Designing a minibinder for a Bacillota Nudix hydrolase domain

The surface covered by this binder consists of the target's C-terminal helix, the loop leading into it and parts of the neighbouring strands. It mixes hydrophobic side chains with charged ones and exposed backbone. The target is a Nudix hydrolase domain-containing protein from Bacillota, and the binder has 73 residues and four helices. All structures and binding outcomes described here are computed, not measured.

Target sequence: MKCRIFPLNTLEKYKFVVILSVYKEKIMLSRHKQRTTWETQGGHIENGETPKEAAERELYEESGAVKYQIKPAFDYWAGEGEDGANGMVFVARIEEIGTLPESEMKEVSFFEHLPENLTYPDITPVLFQKALVSSLI

Starting binder sequence: GMSWEEKKRRARELLERAERDPAARAELQAINRELYERMAKVNPRLRRFMVPNAEPPIDAEILFEELEALERQ

Computed backbone of the complex, before any changes:
Amino acid sequence: MKCRIFPLNTLEKYKFVVILSVYKEKIMLSRHKQRTTWETQGGHIENGETPKEAAERELYEESGAVKYQIKPAFDYWAGEGEDGANGMVFVARIEEIGTLPESEMKEVSFFEHLPENLTYPDITPVLFQKALVSSLI
Amino acid sequence: GMSWEEKKRRARELLERAERDPAARAELQAINRELYERMAKVNPRLRRFMVPNAEPPIDAEILFEELEALERQ
């Protein structure tokens, strides 16, 4: 799995959004019902959505967050060989979390450091590191 | 040892071969480990976003420019 970072709005035809979420200075990650690994909130942009609309929908669906400040941060490409897709990364400062809605995610948790068991170990650390060195988080 | 500019150039060359050449992969990973350690010395908060005991991602070239910017601060 490879990941490449680009300045915001450099890419076209975005397929995914990813939200780098922080709550009370901790990293907020979600765990899929079928997995033991942790991941950022995110998913496919649906027909008719802007990237920001998709990011807010995915953030709510996958964490239950109901009050936050969110902004676009940068673009990324992720893939294997020639099979890949473009995405937009958002950063979110979470202020209030409600009930986790019925979804594919089983739980949300909060980390001082990225855990060892990430769903996308070749991607998630790079995105957070880029956000930090760019002063976005 | 190699200068930082030489390491960046070497890493780009190794990246072309890393998927199919284990020796190239190992050398690239060593350069990437040094990159991440240097970045963490400049900005200790980076350690929060480094996976404990995991090898750095092979394709970390993008972060070289950011390291240089941090070192100039």

The binder meets this surface with helices 2, 3 and 4 and the long loop between the last two. Each candidate carries one or more binder mutations and is compared with the template, the best design so far, from which it is made.

The first candidate carries N53→P in the long loop, which is predicted to hinder binding. N53 only grazes target E116, yet with proline the model finds no reliable placement for the binder. So faint a contact explains little; proline may restrict the backbone unfavorably. The template keeps N53.

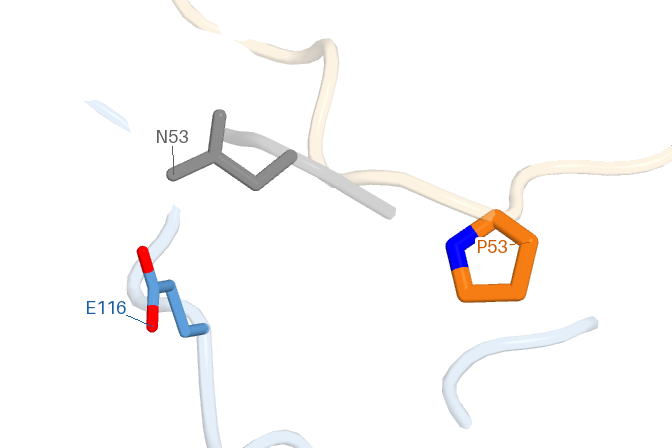
N53→P laid onto the earlier design's pose near target E116, with the old side chain gray, the new one orange and the target residue blue. Each close-up shows one of several predicted models, with close polar atoms joined by dashes; the description keeps to bonds found in a majority of the models.

The next candidate combines E19→Y in helix 1, P57→H in the loop and L70→V in helix 4, and by the model's reckoning it binds more weakly than the template. Position 19 trades a faint contact with target K2 for packing against target R4. H57 still meets target V126, while the shorter V70 loses target V133. Binder E55 also comes near target D122, where like charges may repel. No single mutation can be blamed, and none is kept.

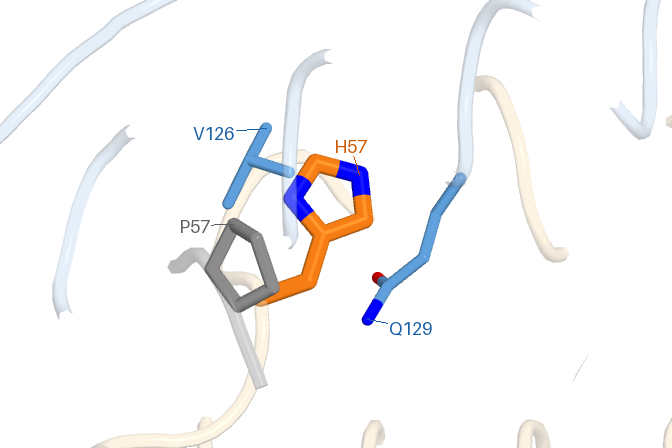
P57→H near target V126 and Q129, with the old binder laid onto the new pose.

Following F49→I in helix 3, the complex shows greatly impaired predicted binding. The F49 ring sits among target I27, L114, F128, L132 and I137, while its backbone hydrogen-bonds to target Q129. With isoleucine, no dependable complex emerges. A shorter side chain that branches near the backbone probably cannot fill this hydrophobic pocket, and F49 stays.

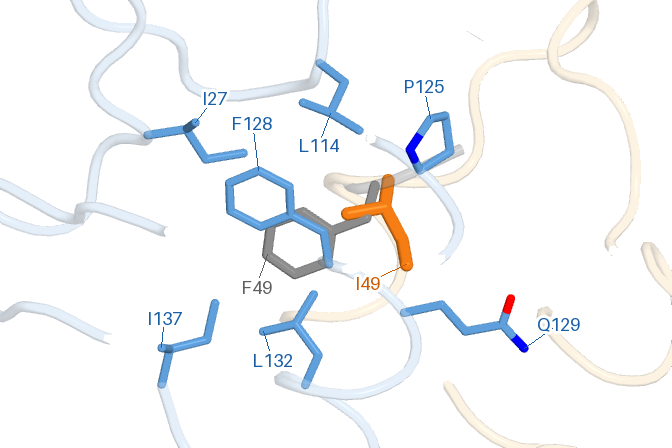
F49→I among target I27, L114, F128, L132 and I137.

F49→L, at the same position, is expected to bind far more loosely than the template. Leucine branches farther from the backbone, but it too leaves the binder's placement uncertain and is discarded. Hydrophobic character alone seems insufficient, which suggests that the pocket favors the reach and flat shape of the ring.

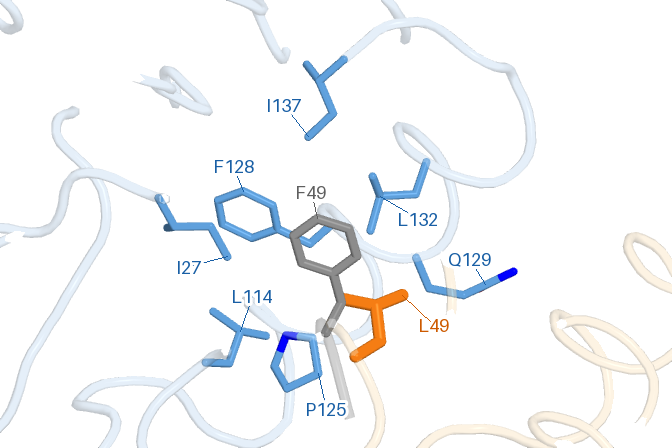
F49→L with target I27, L114, F128, L132 and I137.

V51→L in the binder's loop is predicted to be on par with the template. Valine rests against target E116 and P125, whereas leucine meets target L118 and P125. The extra carbon seems to exchange one contact for another without net benefit, so V51 remains.

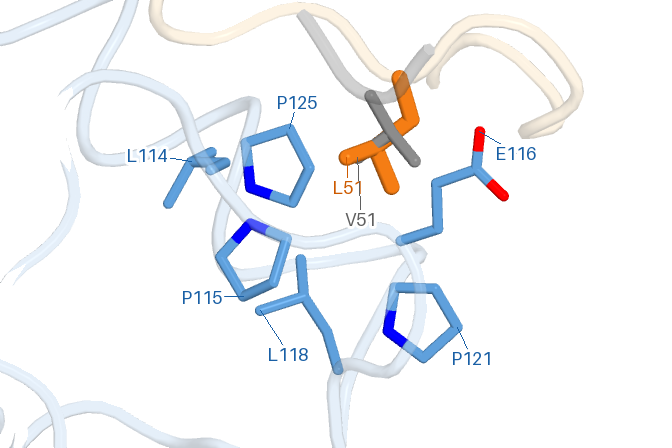
V51→L beside target L114, E116, L118 and P125.

For this binder, Y36→R in helix 2, R48→W in helix 3 and P52→V in the loop together hinder modelled binding severely. In the template, Y36 lies against target Q129 and P52 against target E116. R48 touches target H113, hydrogen-bonds to the backbone of target E25 and E112, and pairs its own backbone with that of target L114. The candidate has no trustworthy pose and is dropped. Tryptophan could hardly reproduce arginine's side-chain bonds, but its effect is not isolated.

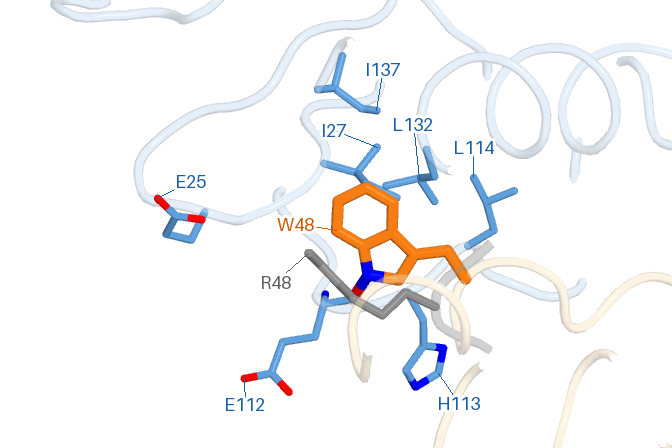
R48→W near target E25, E112, H113 and L114.

By the model's reckoning, Y36→L alone gives a stronger binder than the template. Leucine only brushes target Q129, where tyrosine packed, and binder V51 gains a contact with target L114. The reduced local contact does not explain the improvement, though a smaller residue on helix 2 may let the binder settle differently. This candidate becomes the template.

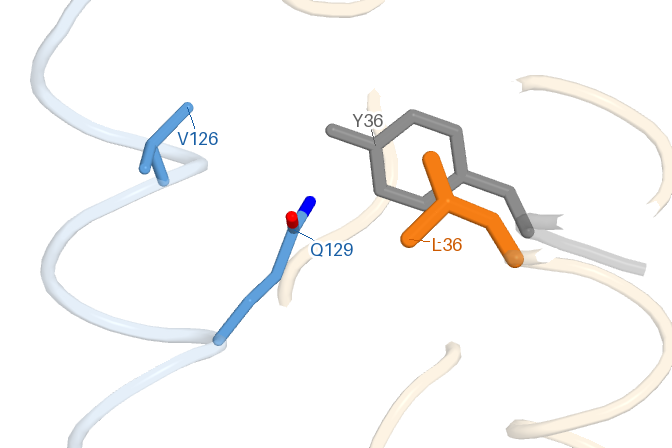
Y36→L beside target V126 and Q129.

Following M39→L in helix 2, with R48→L and F49→Y in helix 3, computed binding is greatly impaired. The original residues contact target V133, the exposed target backbone and the hydrophobic pocket, respectively; the candidate cannot be placed with confidence. Leucine at 48 has no side-chain hydrogen-bond donor, and tyrosine would bring a hydroxyl into nonpolar surroundings. Either could contribute, as could L39, and all are discarded.

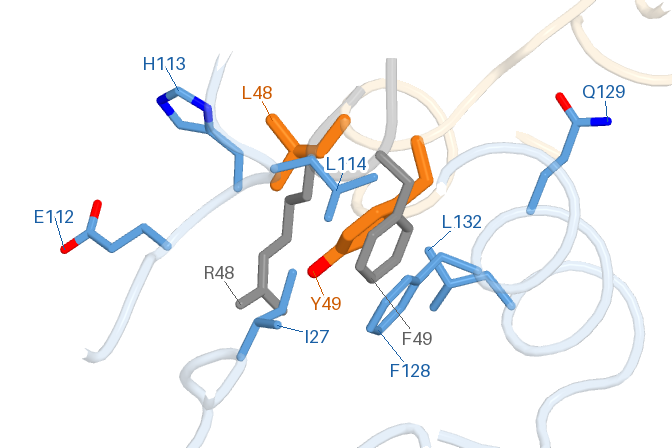
F49→Y and R48→L with target I27, E112, L114, F128 and L132.

A candidate with E19→Q in helix 1, F49→M in helix 3 and D59→A in the loop is expected to bind more loosely than the template. Q19 still touches target K2 but loses the salt bridge E19 makes in this template. A59 meets target C3 in place of a salt bridge to target R4. M49 reaches target I27, F128 and Q129, but no longer L114, L132 or I137. Flexible methionine appears to fill part of the pocket, although its cost cannot be separated from that of the lost charges. The template stands.

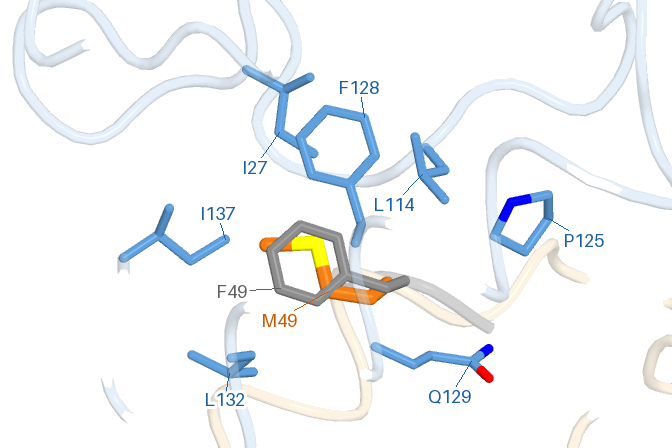
F49→M among target I27, F128, Q129, L132 and I137.

R48→Q in helix 3 is likely, by prediction, to match the template. Glutamine preserves the hydrogen bonds to the backbone of target E25, E112 and L114, and lies against target I27 and E112 instead of H113. Its amide can donate hydrogen bonds without carrying a charge, suggesting that donation is what matters here. The template retains R48.

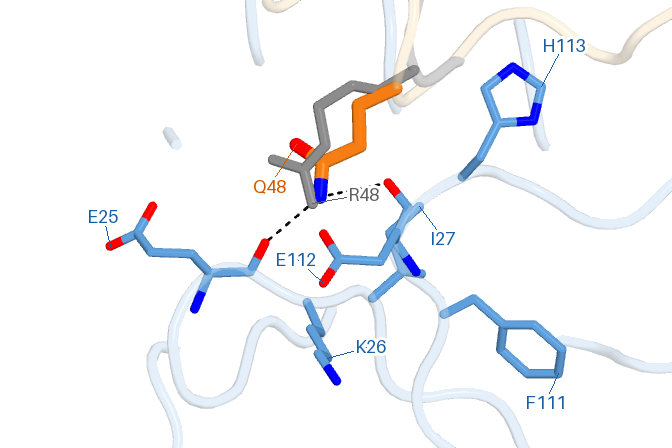
R48→Q beside target E25, I27, E112 and H113.

For this binder, R45→K in helix 3 is computed to be binding-neutral. Both residues lean on target L132, probably through the hydrocarbon stretch that arginine and lysine have in common. The mutation is not adopted.

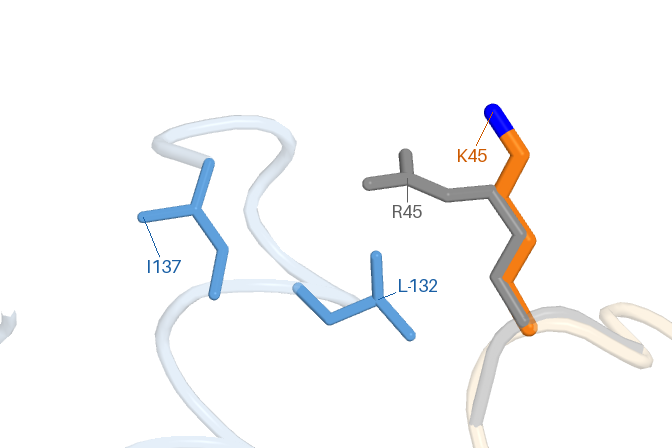
R45→K near target L132 and I137.

The model rates the loop mutation D59→E as giving about as good a binder as the template. The longer glutamate still touches target R4 but no longer forms the salt bridge, and binder L70 loses target V133. That ion pair appears to contribute little, as is common where water competes for the charges. D59 stays.

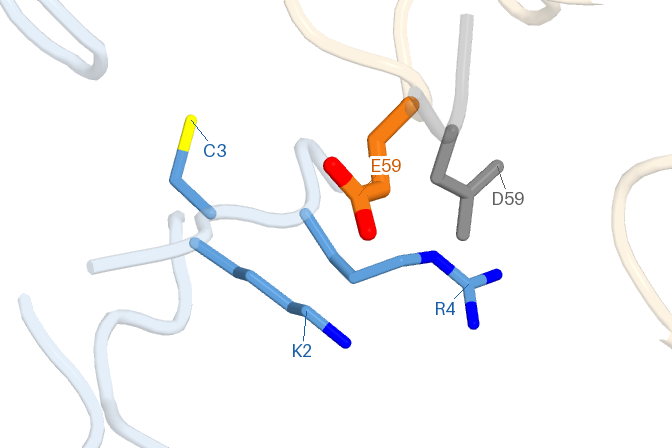
D59→E beside target K2, C3 and R4.

Following V51→S in the loop, predicted binding falls sharply. Valine in this template sits against target L114 and E116, while the serine candidate has no settled pose and is dropped. Since leucine was tolerated earlier, the position seems to need nonpolar bulk, which small, polar serine cannot supply.

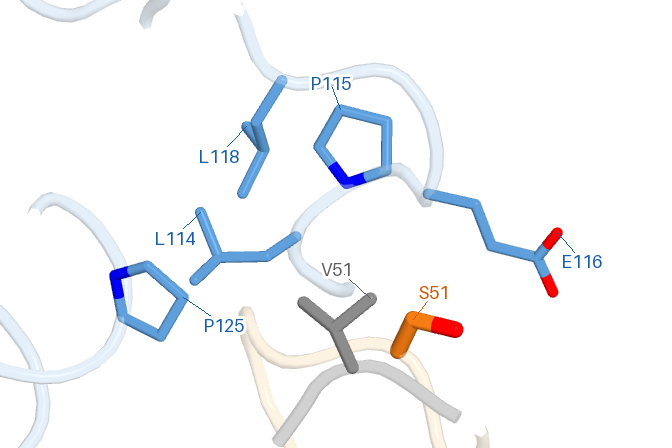
V51→S laid onto the earlier design's pose, near target L114, E116 and P125.

L46→F and R48→Q in helix 3, together with D59→S in the loop, are expected to give far tighter binding than the template. F46 keeps leucine's contacts with target Q129 and L132 and extends to V133. Q48 maintains the bonds to the target backbone, and S59 exchanges the salt bridge with target R4 for a hydrogen bond to the backbone of target C3. Elsewhere, binder E19 bonds to the backbone of target G81, and binder R25 pairs with target D122. Because R48→Q alone was neutral, the gain plausibly comes from F46, S59 or the combination. All three enter the template.

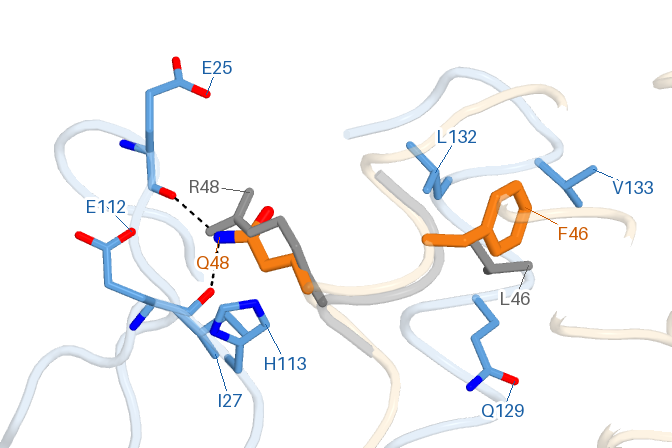
R48→Q and L46→F with target E25, E112, Q129, L132 and V133.

R45→Y and F46→S in helix 3, with L63→Q in helix 4, make a much poorer predicted binder than the template. R45 contacts target L132 and the backbone of I137, F46 covers target Q129, L132 and V133, and L63 meets target Q129 and K130. The candidate yields no credible complex and is set aside. Removing hydrophobic cover from the target helix is a likely cause, though each mutation's share is unknown.

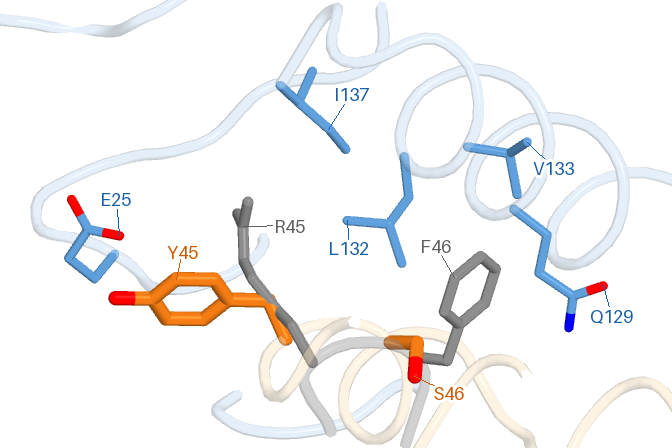
R45→Y and F46→S near target Q129, L132, V133 and I137.

For this binder, E66→K in helix 4 is predicted to help binding. Glutamate forms a salt bridge with target K130 and touches V133, whereas lysine merely skims target Q129. Binder E61 gains a salt bridge with target R4 and binder S59 reaches target V126, while the recent links to target G81 and D122 disappear. The contacts at 66 do not account for the gain, which may reflect this wider rearrangement. K66 joins the template.

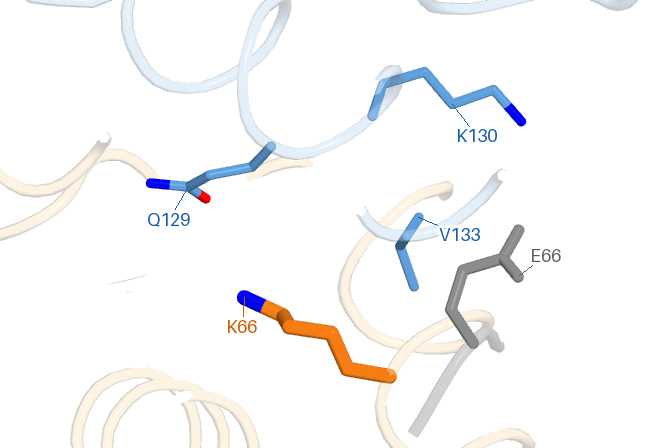
E66→K beside target Q129, K130 and V133.

By the model's reckoning, F46→V in helix 3 gives a weaker binder than the template. Phenylalanine spans target L132 and V133, but valine reaches only L132, and binder F49 loses its backbone hydrogen bond to target Q129. A large side chain seems to help seat helix 3, so F46 is retained.

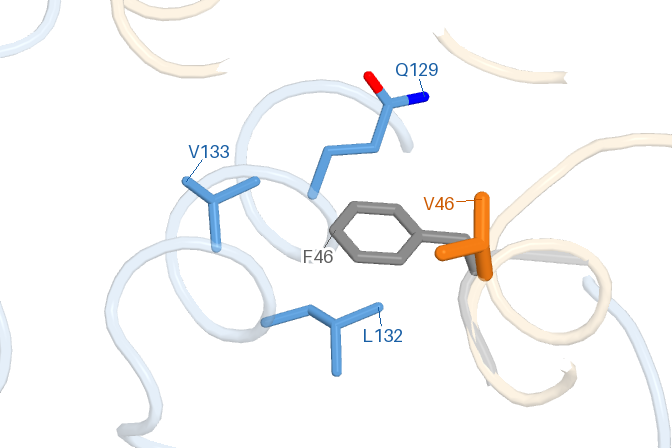
F46→V near target Q129, L132 and V133.

Following P57→G in the loop, the complex shows severely impaired computed binding. Proline lies against target D122, P125 and V126, while glycine scarcely reaches D122 and V126. Binder S59 also loses target V126, and a new hydrogen bond from binder N53 to target E116 does not compensate. The ring probably supplies both packing surface and loop rigidity. P57 stays.

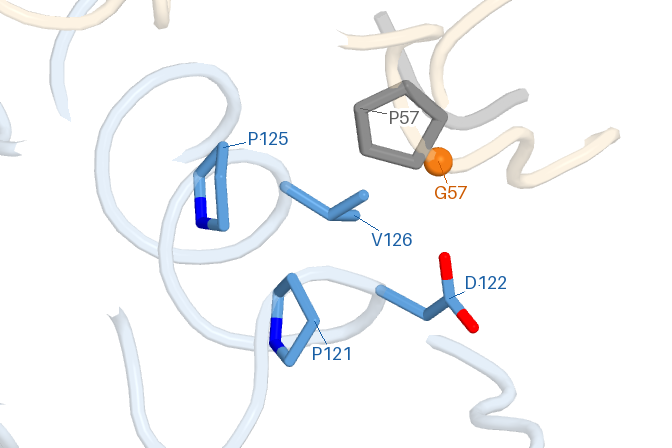
P57→G beside target P121, D122, P125 and V126.

P52→V, also in the loop, is expected to bind far more loosely than the template. Proline rests on target H113, and with valine the binder's position becomes uncertain. As valine is also nonpolar and similar in size, the loss suggests a role for proline's backbone constraint. The mutation is rejected.

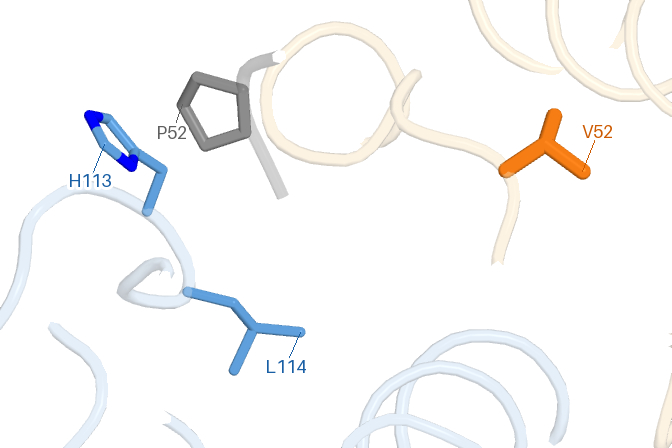
P52→V laid onto the earlier design's pose, near target H113 and L114.

The best design overall carries Y36→L, L46→F, R48→Q, D59→S and E66→K. It is predicted to bind far better than the starting design, and its interface is modelled with confidence.

Final binder sequence: GMSWEEKKRRARELLERAERDPAARAELQAINRELLERMAKVNPRFRQFMVPNAEPPISAEILFEKLEALERQ

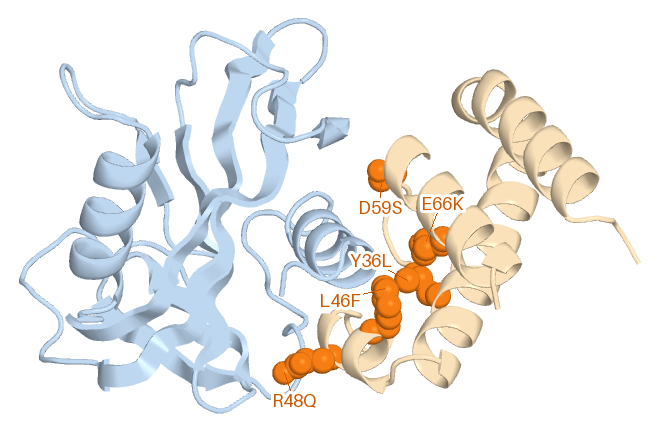
The final complex, with the target pale blue, the binder pale orange and the side chains that differ from the start as orange spheres.

Against this target, the predictions favor an interface built around binder helix 3. Phenylalanine at 49 fills the pocket lined by target I27, F128, L132 and I137, and another at 46 covers target L132 and V133. Position 48 suits a hydrogen-bond donor, glutamine or arginine, that reaches the backbone of target E25 and E112, while 45 accepts arginine or lysine. In the binder's loop, they favor valine or leucine at 51 and prolines at 52 and 57.

Around that core, the predictions prefer leucine to tyrosine at binder position 36 and lysine to glutamate at 66, and they accommodate serine at 59. Individual salt bridges appear dispensable. The changes they disfavor are branched aliphatic residues at 49, a small side chain at 46, a small polar one at 51, proline at 53 and loss of the proline at 52 or 57.